The binder covered a mostly helical surface of the Retrotransposon gag protein from Solanum, where leucine, valine, methionine and aromatic side chains lay among polar and charged ones. All structures and binding effects described here were inferred by computation, and none was observed in an experiment.

Target sequence: MMKLRDNIQGFKRWEGEPIHETWVRFKKLLLKCPSHGLPNDLLIQYFYRSLDSVNKGMADQLVRGGIMLQSFEVASFLLDDMTKINQAWYTQED

Starting design, an 85-residue minibinder: SVDESDLRAENGGPLSPKARKRVRKLYKQIDKRVAKLQKHVNELEAFPVFDDEDPDMKKVKKKIHKLNKEMFPLFVEIMEIKAAN

Predicted starting complex, target first:
Amino acid sequence: MMKLRDNIQGFKRWEGEPIHETWVRFKKLLLKCPSHGLPNDLLIQYFYRSLDSVNKGMADQLVRGGIMLQSFEVASFLLDDMTKINQAWYTQED
Amino acid sequence: SVDESDLRAENGGPLSPKARKRVRKLYKQIDKRVAKLQKHVNELEAFPVFDDEDPDMKKVKKKIHKLNKEMFPLFVEIMEIKAAN
Repeated sequence: MMKLRDNIQGFKRWEGEPIHETWVRFKKLLLKCPSHGLPNDLLIQYFYRSLDSVNKGMADQLVRGGIMLQSFEVASFLLDDMTKINQAWYTQED
Repeated sequence: SVDESDLRAENGGPLSPKARKRVRKLYKQIDKRVAKLQKHVNELEAFPVFDDEDPDMKKVKKKIHKLNKEMFPLFVEIMEIKAAN
């Protein structure tokens, strides 16, 4: 039984966690289990499912119909772009 | 379009009439940009190979980035309104 695979399937965003930190944490989890055996589309769905309703609404509005309808490469680009913008917004001090 | 669930505070309670009007306006601005975003996402999906060095893909990615940058503060304001209830 793969504990790390179970952690991927049960992945959840922490309350109040910024979405860019959630995405970074999810990617770190995937690196810990490189042989998880899960298809990339399913990985995006597990991350997306971890978002609360407010953050799901934000992601849905960015991509209309949700990021899980996109290819893994495009969904990953959108998440990277969104998290970079989020980080710059909250760390844009001089 | 905006439905009643989009017009609720973070705790689930109703937003004031003034807050509801502002949130509706913000979602209208977001919807205009999402329509353009979807067009560029479709363009990006149409490339046969996802190549970070392809200059045509970079142009599409830049258009997507610009729209995301424009929409992000709109989402921030919506979240702030819902949290202030």

Two binder helices and a loop formed the starting interface. The first helix reached from target Gln61 and Leu62 to Ser71, Val74, Phe77 and Leu78. The second lay along target Phe77, Asp81, Ile85 and Trp89 and also met Val54 and Met58. Each round modified the baseline, meaning the best design up to that point.

Round 1 tried L44V/F50Y, and predicted binding was essentially unchanged. Shortening Leu44 in the binder's first helix kept its contact with target Val74 but lost Phe77, while binder Val41 picked up Val74. In the loop, Tyr50 rested against target Glu73 and Val74 as the phenylalanine had. The starting design remained the baseline.

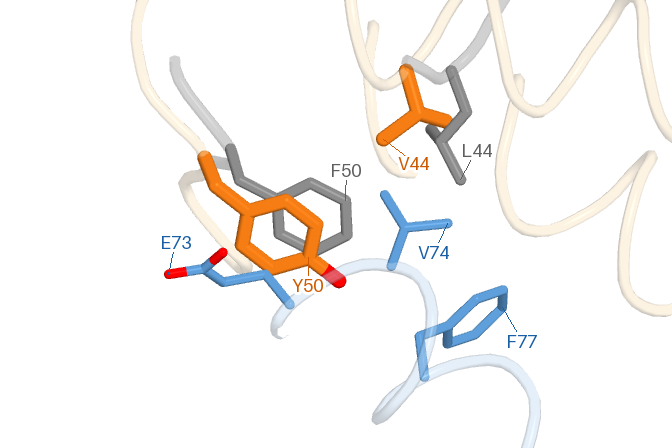
L44V/F50Y beside target Glu73, Val74 and Phe77, with old side chains in gray, new ones in orange and target residues in blue. Each close-up shows one of several predicted models, with close polar atoms joined by dashes; the text follows the consensus of the predictions, so the two can differ.

In round 2, I30V/F72Y ranked about level with the baseline. Val30 in the first helix only grazed target Gln61, which the isoleucine had leaned on. Tyr72 in the second helix kept the phenylalanine's contacts with target Ile85, Asn86 and Trp89, adding Met58 and a hydrogen bond to Asn86. These exchanges brought no net benefit, and neither substitution was kept.

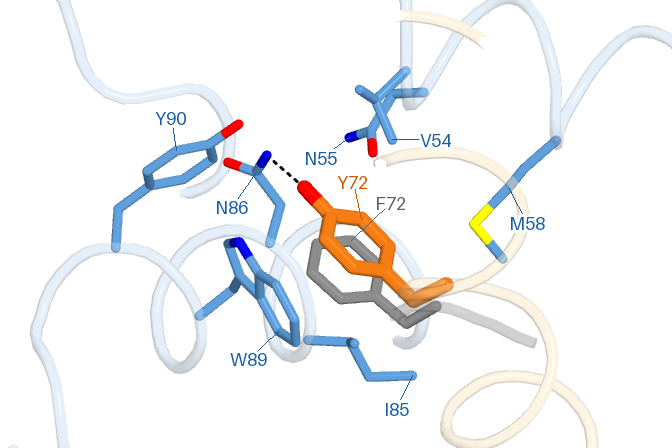
F72Y among target Met58, Ile85, Asn86 and Trp89.

Round 3 introduced L37D/K61R, and predicted binding was far weaker. Binder Leu37 had covered target Leu62, and Lys61 in the second helix had lain against target Phe77. The variant could not be placed reliably. Putting a carboxylate against a leucine was a likely cause, although the arginine was never tested separately.

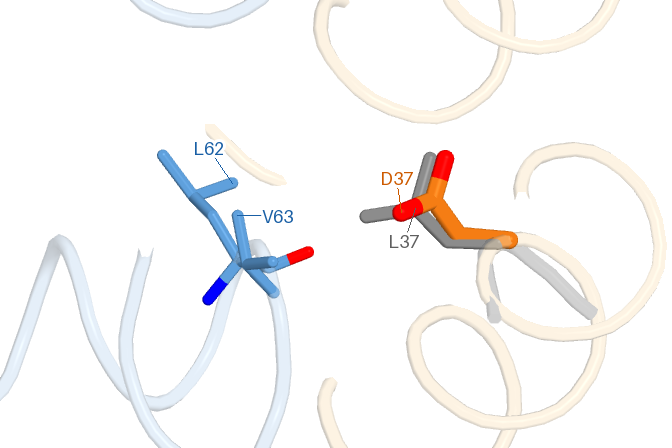
L37D near target Leu62 and Val63, with the variant overlaid on the earlier design's pose.

N68H, in round 4, left the ranking about where it was. Asn68 in the second helix had donated a hydrogen bond to target Asp81. Histidine preserved a bond to that residue and also touched target Leu62, Leu78 and Ile85. Perhaps the cost of burying a polar ring offset the added packing. Asparagine stayed.

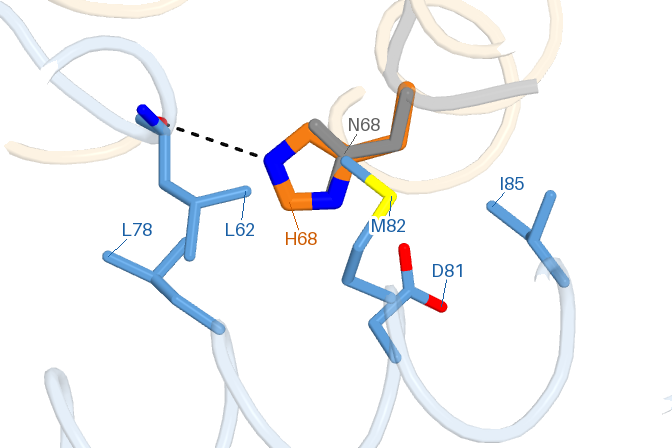
N68H with target Leu62, Leu78, Asp81, Met82 and Ile85.

Round 5 tested V41S/L44E, which was far inferior by the score. In the first helix, Val41 had contacted target Leu78, and Leu44 had spanned target Val74 and Phe77. No dependable binding arrangement emerged with serine and glutamate, suggesting that this hydrophobic patch poorly tolerated the pair of polar replacements.

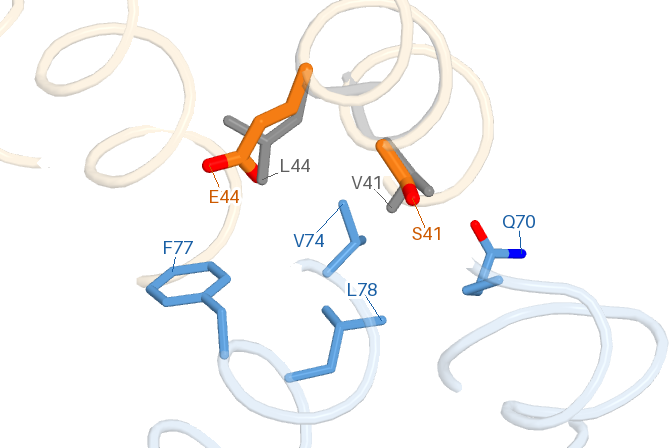
V41S/L44E superimposed on the earlier pose, near target Val74, Phe77 and Leu78.

With A35K/F75Q in round 6, predicted binding was stronger. Lys35 in the first helix brushed target Arg64, whereas alanine had made no lasting contact. Gln75 in the second helix gave up the phenylalanine's packing against target Met58 and Gln61. Elsewhere, binder Gln38 settled against target Arg64 and hydrogen-bonded to its backbone, Val41 shifted from target Leu78 to Val63, and Met79 left target Val54. The substituted residues' own contacts did not explain the gain, which may have come from this rearrangement. Both substitutions entered the baseline.

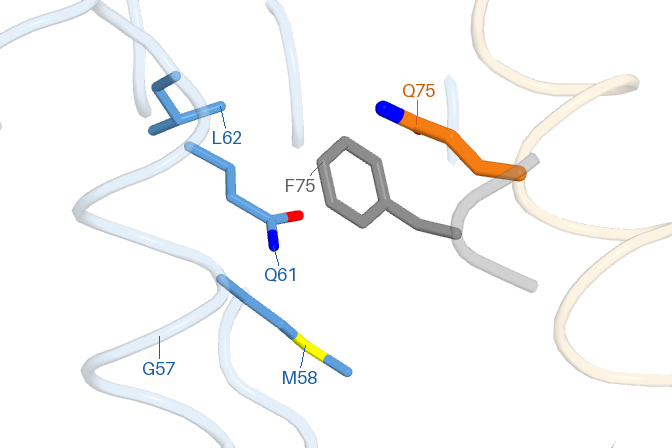
F75Q beside target Gly57, Met58, Gln61 and Leu62.

Round 7 brought V41L/I64K and ranked far worse. Binder Val41 had been touching target Val63, while Ile64 in the second helix sat against target Phe77. The variant's position on the target was uncertain. A charge beside the aromatic ring, crowding by the larger leucine, or both could have been responsible.

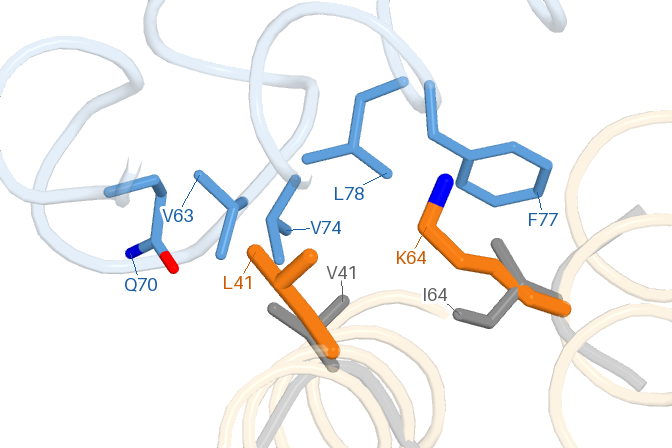
V41L/I64K laid over the earlier pose, with target Val63, Val74, Phe77 and Leu78.

In round 8, E45D/F50L gave weaker predicted binding. Glu45 in the first helix had hydrogen-bonded to both the backbone and the side chain of target Ser71. Aspartate, one carbon shorter, apparently could not reach and retained only target Val74. Leu50 lost the aromatic ring's contacts with target Glu73 and Val74, so either substitution could have contributed.

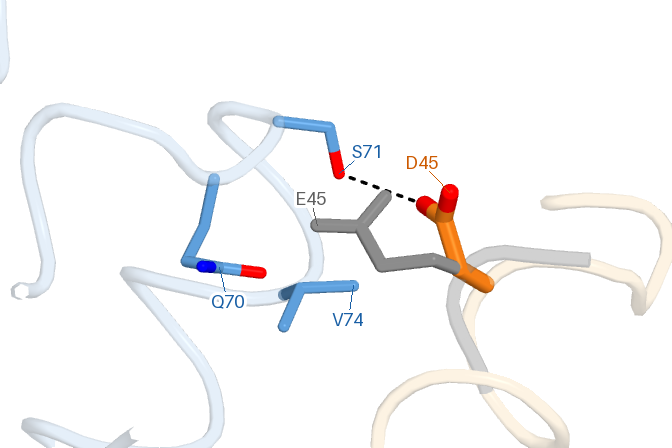
E45D next to target Gln70, Ser71 and Val74.

E45Q/N68K followed in round 9 and ranked far worse. Binder Gln45 bonded to target Gln70 in place of Ser71. Binder Lys68 replaced the asparagine's hydrogen bond with a salt bridge to target Asp81 and a bond to the backbone of Leu78. The loss of the Ser71 bonds and the arrival of a charge in largely hydrophobic surroundings were both plausible costs.

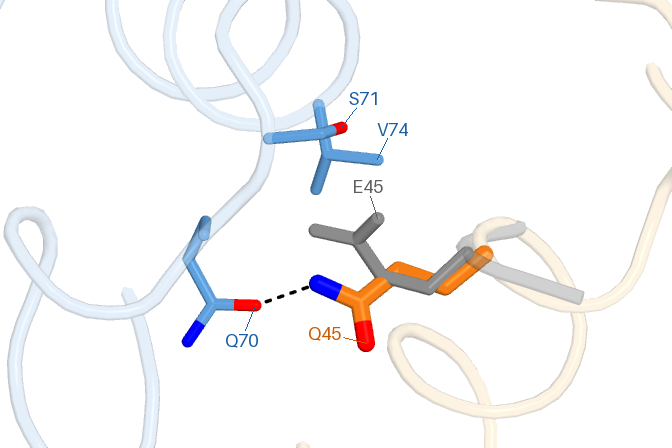
E45Q with target Gln70, Ser71 and Val74.

Round 10 combined E45L/I64V, and predicted binding became far weaker. Binder Leu45 still touched target Val74, but its hydrocarbon side chain could not hydrogen-bond to Ser71. Val64 remained against target Phe77, while binder Leu44 and Val76 lost target Val74 and Trp89, respectively. The missing Ser71 bonds again offered an explanation, though the smaller valine may have shared the blame.

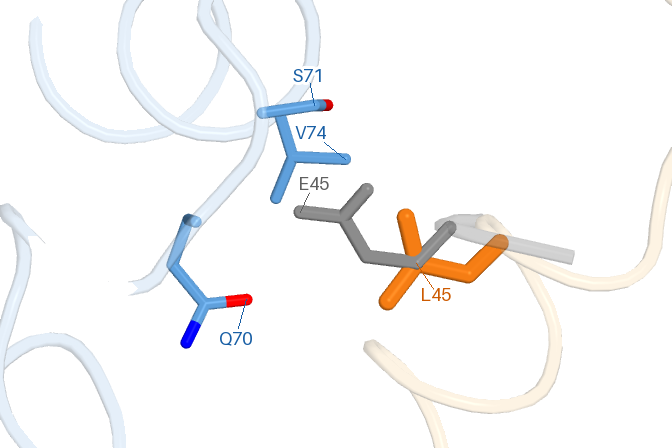
E45L alongside target Gln70, Ser71 and Val74.

Round 11 tested F50Y alone, with no appreciable change by the score. Either ring at this binder loop position met target Glu73 and Val74, and the hydroxyl found no bonding partner on the target. The baseline was still the round 6 design.

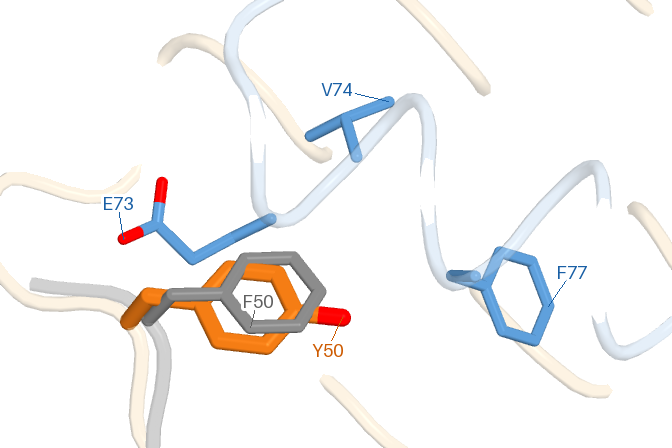
F50Y near target Glu73, Val74 and Phe77.

N68M, in round 12, was superior by the score. Methionine surrendered the asparagine's hydrogen bond and nestled among target Leu62, Leu78, Asp81, Met82 and Ile85. Binder Leu37 regained target Leu62, and binder Phe72 and Gln75 both reached target Met58. Histidine had touched most of the same pocket without benefit, so a flexible, nonpolar side chain seemed to be the better match. N68M was carried forward.

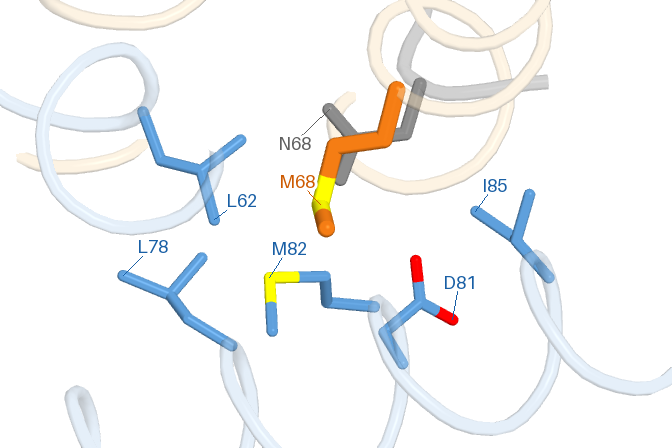
N68M among target Leu62, Leu78, Asp81, Met82 and Ile85.

Round 13 made the substitution P73V, which ranked worse. Pro73 in the second helix had rested on target Trp89, but valine scarcely reached it, and binder Gln75 lost target Met58. Although proline often disrupts helices, here its ring or the local backbone shape it imposed probably suited the tryptophan.

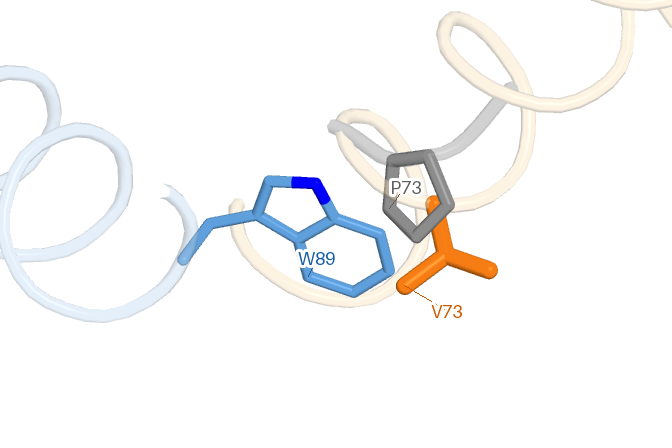
P73V beside target Trp89.

For Q38D/E45N in round 14, predicted binding was weaker. Binder Asp38 touched target Arg64 without forming a salt bridge and lacked the glutamine's bond to its backbone. Binder Asn45 bonded to target Gln70, abandoning Ser71 and Val74. Second-helix contacts with target Leu62 and Met58 also disappeared. Both shorter side chains seemed less able to hold the target's loop residues, but their effects were not separated.

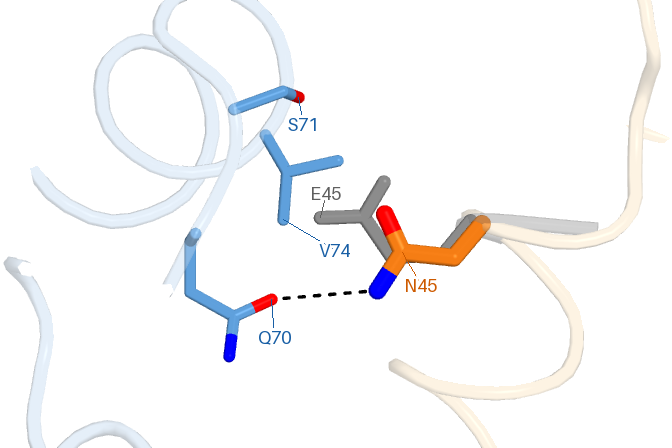
E45N near target Gln70, Ser71 and Val74.

Round 15 tried V34Q/M79E, and the design ranked better. Val34 in the first helix had only skimmed target Gln61, and glutamine made similarly faint contact from Gln61 through Arg64. Glu79 in the second helix lay against target Val54, as methionine did in the baseline. Binder Gln75 gained a hydrogen bond to the backbone of target Met58, which may have helped, but the contacts did not reveal which substitution mattered. Both were kept.

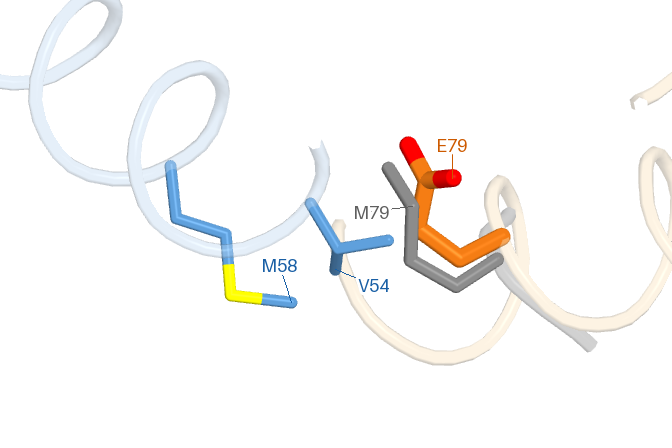
M79E with target Val54 and Met58.

Round 16 applied F50Y to this baseline, and predicted binding held steady. Tyrosine, like phenylalanine, now contacted only target Glu73, so the binder retained Phe50.

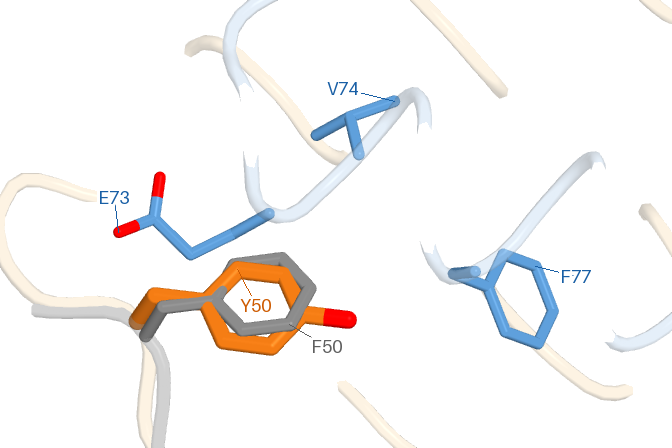
F50Y alongside target Glu73, Val74 and Phe77.

The best design overall carried V34Q/A35K/N68M/F75Q/M79E. It ranked far better than the start, and its interface was predicted with confidence.

Final sequence: SVDESDLRAENGGPLSPKARKRVRKLYKQIDKRQKKLQKHVNELEAFPVFDDEDPDMKKVKKKIHKLMKEMFPLQVEIEEIKAAN

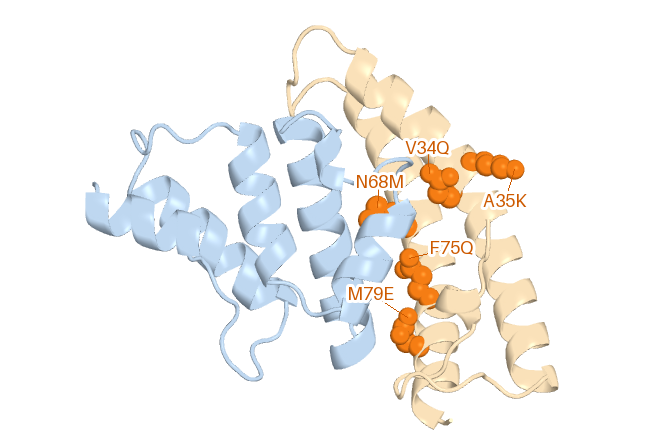
The whole final complex, with the target in pale blue, the binder in pale orange and side chains that differ from the start as orange spheres.

The predictions favored a hydrophobic center with well-placed hydrogen bonds around it. The clearest preferences, each isolated by a single substitution, were binder Met68 in the pocket lined by target Leu62, Leu78, Met82 and Ile85, and binder Pro73 against target Trp89. Nonpolar binder residues at 37, 41, 44 and 64 covered target Leu62, Val63, Val74 and Phe77, while binder positions 50 and 72 accepted phenylalanine or tyrosine.

Among polar contacts, the predictions favored binder Glu45 bonded to target Ser71, Gln38 to the backbone of target Arg64, and Gln75 to target Met58 and Gln61. That evidence came from paired substitutions, as did the support for binder Gln34, Lys35 and Glu79. The changes to avoid were those found in poorer designs, chiefly charges at binder positions 37, 44, 64 or 68, valine at 73, and any of the tested replacements for Glu45.